Nanobody mutations against a CcmA-like protein from Methanomicrobiales

The target was a protein from Methanomicrobiales annotated as resembling CcmA, an integral membrane protein involved in cell shape determination. The sequence used may be one domain of it.

Target sequence: MARMARVIQKGSTFYAPKGAYYEGNVRIDGDFIVPARTHFWGRLVVTGRLELGKKSSVALDVECGSAIIGSHARIKGPLVSAGDVSLLDHCVVYTVTAGGKVMLRPDVHVGDVTSADTIIVHGKVKSGKLTGKSMKVLGN

The binder was a nanobody (VHH), with starting sequence: QVQLQESGGGLVQPGGSLRLSCAASGTTVSSSLMGWYRQAPGKERELVASITPSGSTYYAESVEGRFTISRDNVKNTLYLQMNSLKPEDTAMYYCRDLFRGSWGQGTQVTVSS

This is the structural model for those sequences.
């Protein structure tokens, strides 16, 4: 039984309800806060800031204004961001292209990453080619 | 071959407005991650504003509320409307197609009394 849950709006920010499951494509015109373990089976487009909760998943592409991707989250397609992207610990993301900075936390697995600015790598990551204006590698 | 041609820069008083244009060929503006970047004398190039294919946007904190990125898909042109200009906005402004890695040659914006 696949039913797209509605979103909750508070001001210019939208929230997915706890335990939400989205079968089709989702577009949010604003900021979008997604709790843990929320699953998207289509594309996810967020015109503002995306906060994707831990252990959440997106089966296709993500486009956003900026993103914080929660620990252990999985994005099977490209993540394209107008601004900054942070991939928290243990994320698995196909590729990242960002107009701003990209931060990769420990144990992230990602393909190619392109940033027009700095790529910051914390600890060990598994990645494809990293292309940025500059690169910072930080321990522990 | 991607070509990006910026225009619309100039000298303006504080509080004034300018609209920058970036005419593109060899790429489709609506299908790429497009951005405006600027470089002030003695400073590194920085992101000002950008727009994704689906219309998601980002603005640097220093320009939010004053600058607006937009595009005209028929003219294949990217725009930056700059209002309430400040001397700190003085810089060479560049258009970029991030999917292709291409840069324009830049247009100078000078904000001075």
């Amino acid at each position: 039984m696949a039913r797209m849950a509605r979103v909750i709006q508070k001001g210019s920010t939208f929230y997915a309800p706890k335990g939400a499951y989205y079968e089709g494509n989702v577009r949010i015109d604003g900021d979008f806060i997604v709790p843990a373990r929320t699953h998207f089976w289509g594309r996810l487009v967020v015109t503002g800031r995306l906060e994707l909760g831990k252990k959440s998943s997106v089966a296709l592409d993500v486009e956003c204004g900026s993103a914080i991707i929660g620990s252990h989250a999985r994005i099977k397609g490209p993540l394209v961001s107008a601004g900054d992207v942070s991939l928290l610990d243990h994320c698995v993301v196909y590729t990242v292209t960002a107009g701003g900075k990209v931060m990769l936390r420990p144990d992230v697995h990602v393909g190619d990453v392109t940033s027009a600015d700095t790529i910051i790598v914390h600890g060990k990551v598994k990645s494809g080619k990293l292309t940025g204006k500059s690169m910072k590698v930080l321990g522990n | 071959q991607v070509q990006l041609q910026e225009s619309g820069g100039g000298l303006v008083q504080p509080g004034g407005s300018l609209r920058l244009s970036c005419a593109a060929s060899g790429t489709t503006v609506s299908s790429s991650l497009m951005g405006w970047y600027r470089q002030a004398p003695g400073k590194e190039r920085e992101l000002v504003a950008s727009i994704t294919p689906s219309g998601s946007t980002y603005y640097a904190e220093s320009v939010e509320g004053r600058f607006t990125i937009s595009r005209d898909n028929v003219k294949n042109t990217l725009y930056l409307q700059m209002n309430s200009l400040k001397p700190e906005d003085t810089a060479m402004y560049y258009c970029r197609d991030l999917f292709r890695g291409s840069w324009g040659q830049g247009t100078q914006v000078t904000v001075s009394s």

The site spanned target strand residues, including V45, V46, E63, C64, V80, S81, T97 and A98, and loop residues, including T47, A82, G83, G99, A116 and K133. The nanobody met it with all three CDRs and part of its framework. Numbering is sequential along each chain and follows no antibody scheme.

All structures and binding effects described here were computed, and none was measured. Each variant carried one mutation in the binder and was compared with the parent sequence, meaning the best design up to that point.

Variant 1. With L33->H in place, predicted binding was much weaker than for the parent sequence. In CDR1, L33 had rested against target S81, T97 and A98. The histidine variant could not be placed reliably on the target, so its contacts were unknown. A flat, polar ring may be a poor substitute for leucine among these small side chains.

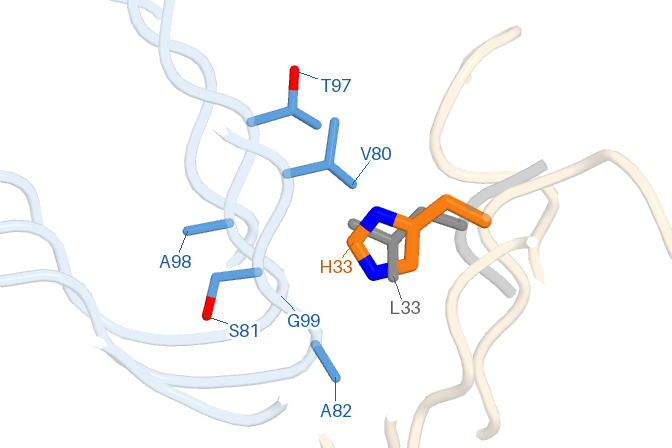
L33->H near target S81, T97 and A98, with the old side chain in gray, the new one in orange and target residues in blue. In every panel, a dashed line is a polar contact in that particular model; the description keeps to bonds found in a majority of the models.

Variant 2. Predicted binding deteriorated sharply after S50->R. This CDR2 serine had touched target A82 and hydrogen-bonded to its backbone. No dependable complex emerged with arginine. Serine reaches a backbone only from close range, so there was probably too little room for a long, charged side chain.

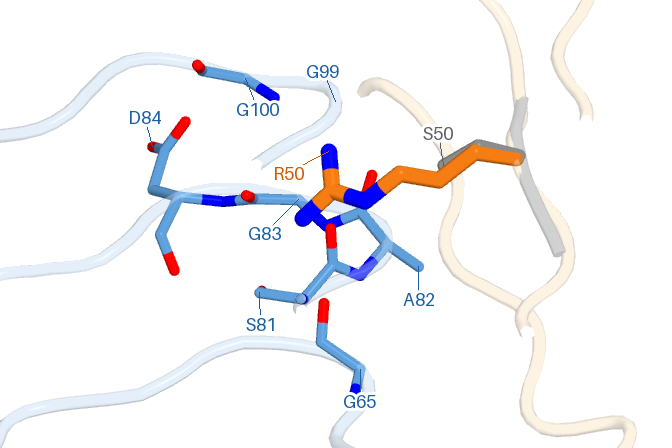
S50->R laid onto the earlier design's pose, near target S81, A82 and G83.

Variant 3. Following S56->N, the nanobody was predicted to bind far less tightly. S56, in CDR2, had hydrogen-bonded to the backbone of target V46 and lain against T47 and C64. The variant's placement was uncertain. The longer amide may have been unable to reproduce that bond while bringing extra polar atoms into the interface.

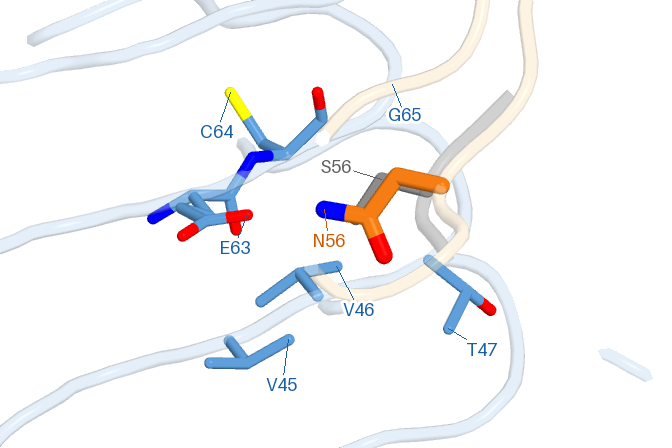
S56->N beside target V46, T47 and C64.

Variant 4. With L33->N, predicted binding went down steeply. Asparagine gave up leucine's contacts with target S81, T97 and A98 and only grazed V80. Binder F99 picked up target A98 and T114, but binder Y37 lost its hold on G99 and A116, and binder R45 lost its backbone hydrogen bond to K133. Losing the nonpolar contact at position 33 appeared to unsettle the framework contacts as well.

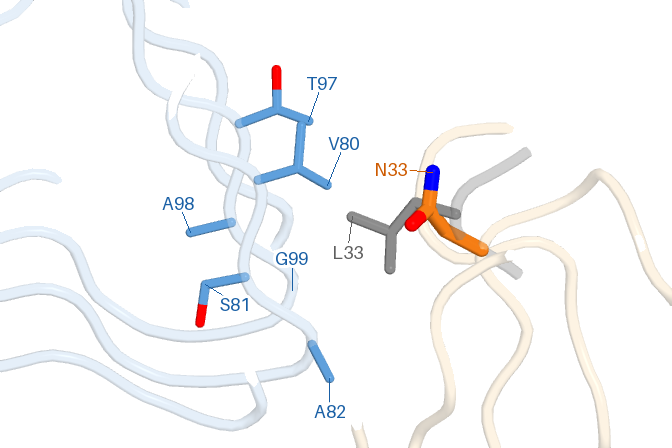
L33->N among target V80, S81, T97 and A98.

Variant 5. With S54->N in place, modelled binding was far weaker than for the parent sequence. In CDR2, S54 had hydrogen-bonded to target E63 through both its hydroxyl and its backbone, made a backbone bond to R27, and touched V45. Asparagine yielded no trustworthy binding geometry. Although an amide can also donate hydrogen bonds, its extra reach may not have suited this close arrangement.

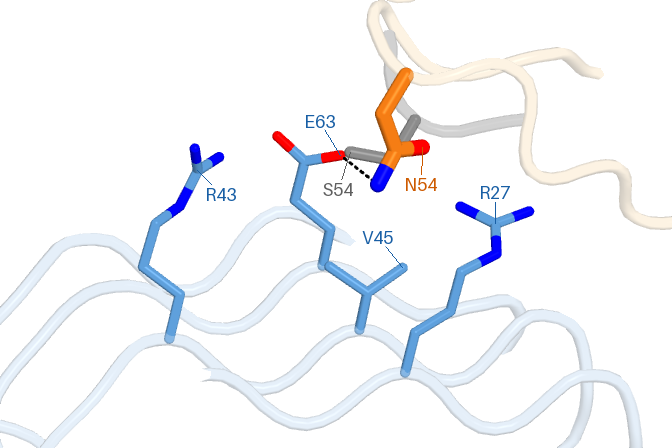
S54->N near target R27, V45 and E63.

Variant 6. Predicted binding deteriorated after Y58->I. The CDR2 tyrosine had covered target A82 and G83. Isoleucine kept both and added G65, while binder L47 lost contact with target G99. A flat ring may lie better than a branched chain over an alanine-glycine loop, where much of the surface is backbone.

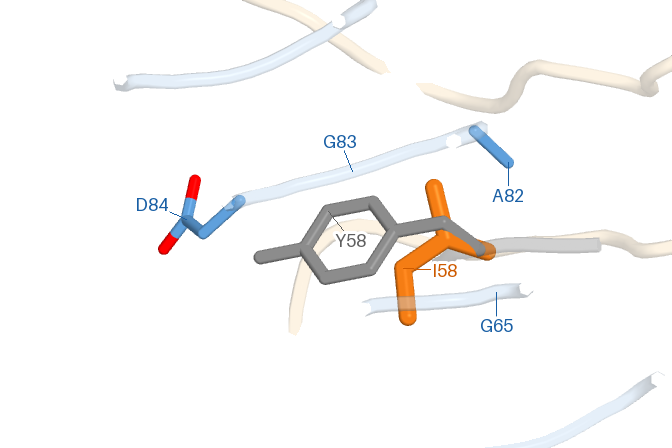
Y58->I over target G65, A82 and G83.

Variant 7. Following L33->F, the nanobody was expected to bind much less tightly. Phenylalanine kept target S81, T97 and A98 and also reached V80 and A82, but binder L98 came away from T97, A98 and A116. The larger ring seemed to gain its contacts at its neighbor's expense. Together with histidine and asparagine, this suggested that position 33 needed leucine's shape as well as its nonpolar character.

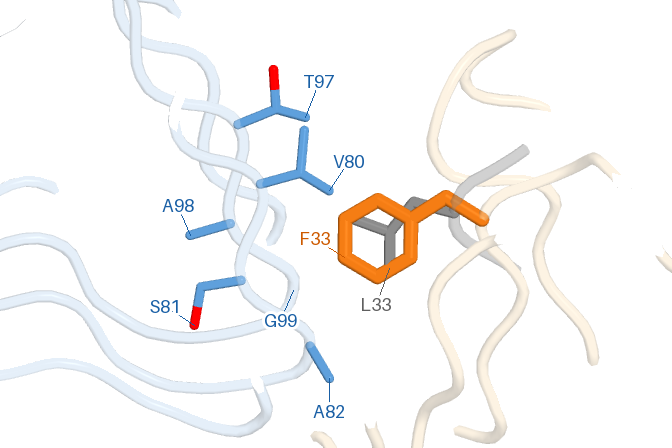
L33->F among target V80, S81, A82, T97 and A98.

Variant 8. With T52->A, computed binding went down. The CDR2 threonine had hydrogen-bonded to target E63 and nestled against V80 and A82, whereas alanine only brushed E63 and V80. Binder L33 gained contact with A82, and binder S54 lost V45. Threonine probably suited this spot because it offered both a hydroxyl for the carboxylate and a methyl for the nonpolar residues.

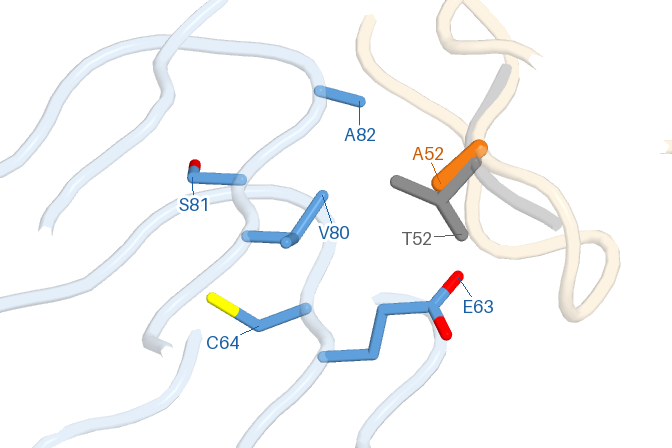
T52->A near target E63, V80 and A82.

Variant 9. With L98->F in place, predicted binding was much weaker than for the parent sequence. In CDR3, L98 had touched target T97, A98 and A116. Phenylalanine retained only A116 and shifted toward G99. Binder Y37 lost its hydrogen bond to the G99 backbone, and binder L33 lost T97. The ring apparently crowded a region shared by these three binder residues.

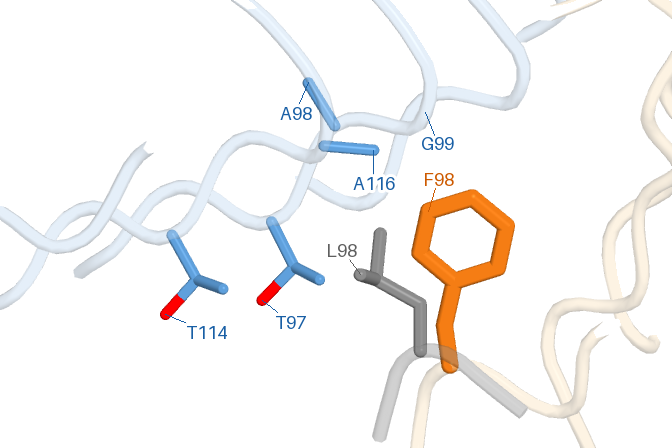
L98->F near target T97, A98, G99 and A116.

Variant 10. Predicted binding improved after S56->I. Isoleucine gave up serine's hydrogen bond to the backbone of target V46 and lay against T47, E63 and C64. Binder T52 lost contact with V80, and binder S54 lost V45 and its bond to R27. Nonpolar contact with T47 and C64 may have outweighed these losses, an advantage that asparagine, similar in size but polar, would not offer. This variant became the parent sequence.

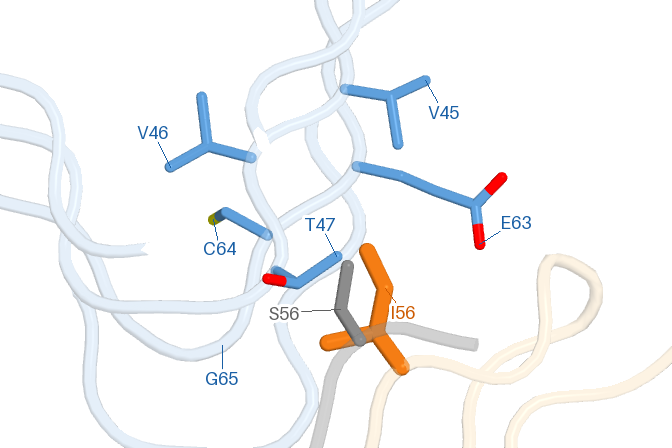
S56->I beside target V46, T47, E63 and C64.

Variant 11. Following I56->R, the nanobody was predicted to bind far less tightly. Isoleucine's fit against target T47, E63 and C64 gave way to a complex too uncertain to interpret. Arginine was plausibly too long and too polar for the spot, even with the acidic E63 nearby.

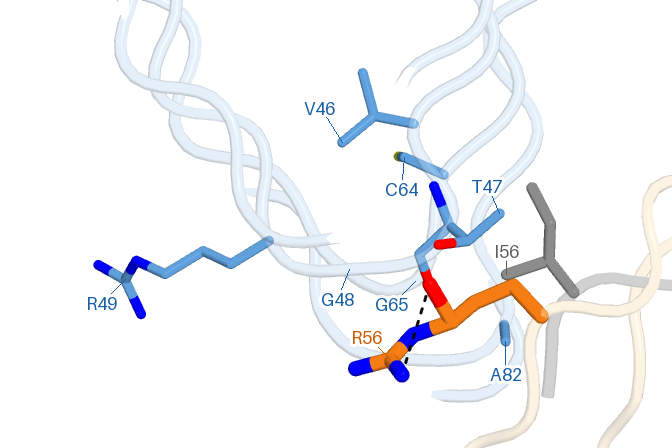
I56->R near target T47, R49 and C64.

Variant 12. With T52->Y, predicted binding fell steeply. In the parent sequence, T52 had sat against target A82, and with tyrosine the nanobody found no reliable placement. Since alanine had also fared worse, the position seemed to need enough side chain to reach the target but to lack room for a ring.

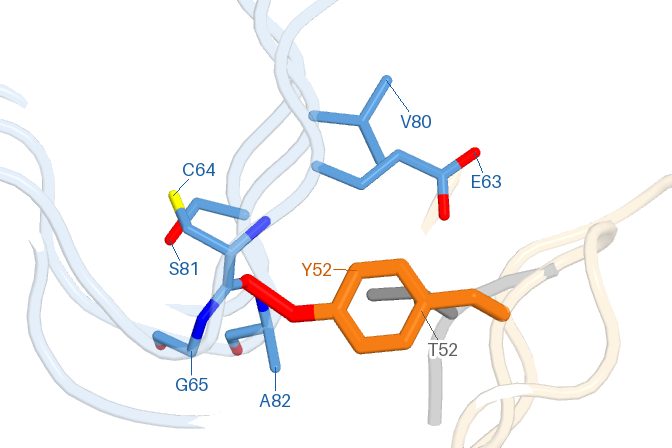
T52->Y near target E63, V80 and A82.

Variant 13. With S54->D in place, modelled binding was weaker than for the parent sequence. Aspartate kept the backbone hydrogen bond to target E63 and formed a salt bridge with R43. However, it lost the hydroxyl's bond to E63 and set a negative charge beside that carboxylate. Neutral asparagine had also lowered predicted binding, so the loss of serine's short donor was a likelier common cause than repulsion alone.

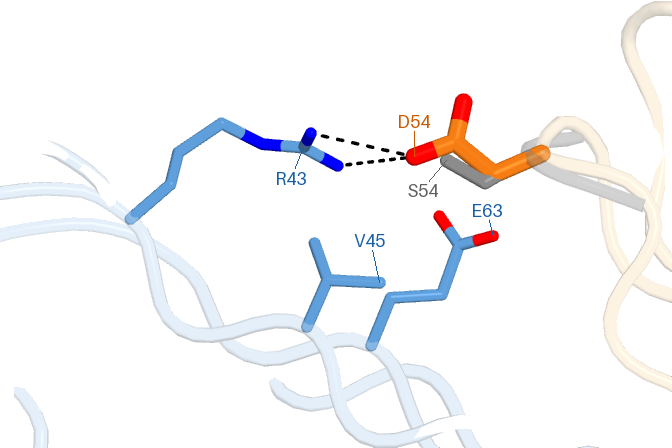
S54->D near target R43, V45 and E63.

Variant 14. Predicted binding deteriorated greatly after S50->Y. Serine had lain against target A82, bonded to its backbone, and the tyrosine variant gave no credible complex. Tyrosine also carries a hydroxyl, but holds it much farther out. As with arginine, bulk was the probable obstacle.

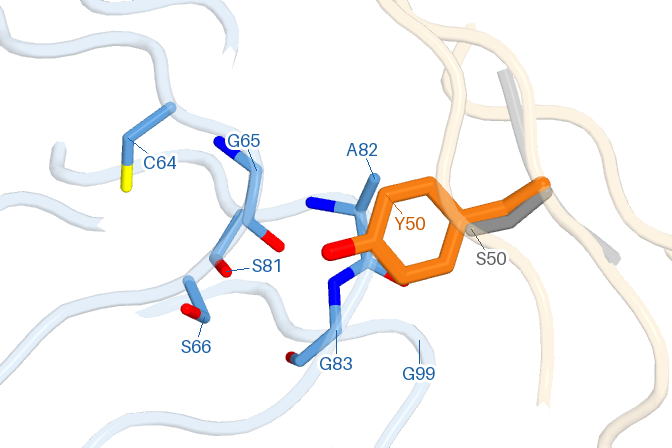
S50->Y laid onto the earlier design's pose, near target G65, A82 and G83.

Variant 15. Following I56->Y, the nanobody was expected to bind much less tightly. Isoleucine had fitted against target T47, E63 and C64, while the tyrosine variant's position on the target remained unresolved. A large, rigid ring probably could not be accommodated there, despite its ample nonpolar surface.

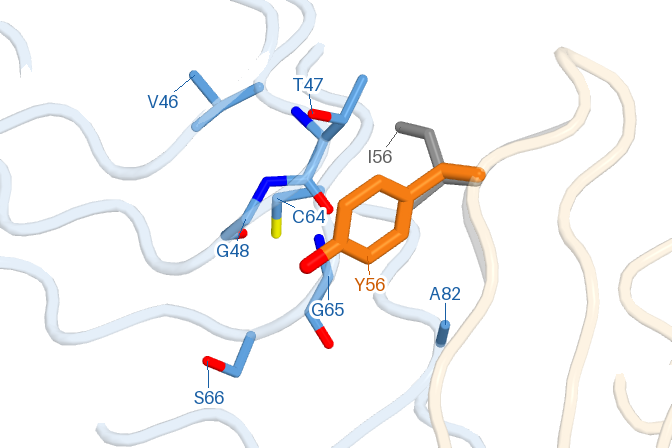
I56->Y laid onto the earlier design's pose, near target T47, C64 and G65.

Variant 16. With I56->V, predicted binding went up. Valine, one carbon smaller, kept target T47 and C64 but no longer touched E63, and binder T52 regained its contact with V80. The shorter branch seemed to preserve the useful nonpolar contact while letting CDR2 settle more closely. This variant became the parent sequence.

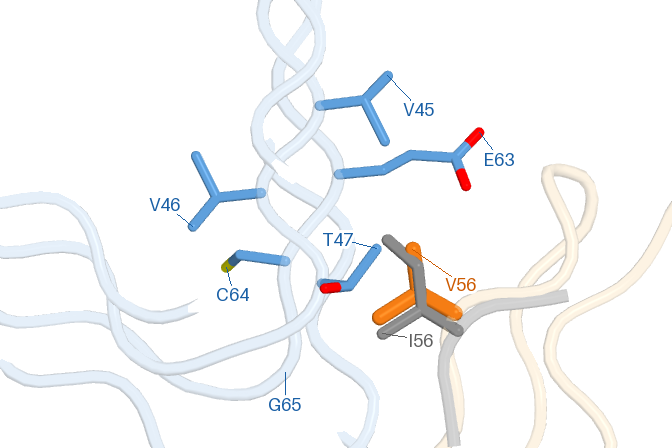
I56->V beside target T47, E63 and C64.

Variant 16 was the best design overall. It differed from the start only by S56->V, reached by way of isoleucine. It was predicted to bind better than the starting nanobody, and its interface was modelled with confidence.

Final sequence: QVQLQESGGGLVQPGGSLRLSCAASGTTVSSSLMGWYRQAPGKERELVASITPSGVTYYAESVEGRFTISRDNVKNTLYLQMNSLKPEDTAMYYCRDLFRGSWGQGTQVTVSS

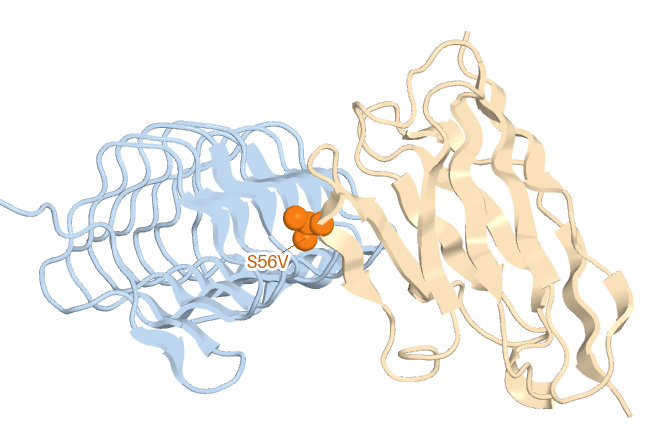
The whole final complex, with the target in pale blue, the binder in pale orange and the side chain that differs from the start, V56, as orange spheres.

For this target, the predictions favored compact side chains along CDR2. Binder position 56 did best with a small, branched, nonpolar residue against target T47 and C64, with valine ahead of isoleucine and both ahead of serine. Small hydroxyl residues were preferred at the nearby positions: S50 for the backbone of target A82, and T52 and S54 for target E63. Tyrosine was favored over isoleucine at 58, across target A82 and G83.

Leucine was preferred at binder positions 33 and 98. In the final model, L33 lay against target V80, T97 and A98, and L98 against A116. The remaining contacts came from binder residues that were never mutated, so their preferences were untested: F99 against V80 and T97, Y37 with the G99 backbone and A116, L47 against G99, and E44 and R45 with K133 through a salt bridge and a backbone hydrogen bond, respectively.

The predictions argued against aromatic rings at 33, 50, 52, 56 and 98, arginine at 50 and 56, asparagine at 33, 54 and 56, aspartate at 54, and alanine at 52. They favored a close fit that left neighboring contacts largely in place over a side chain that simply reached more of the target.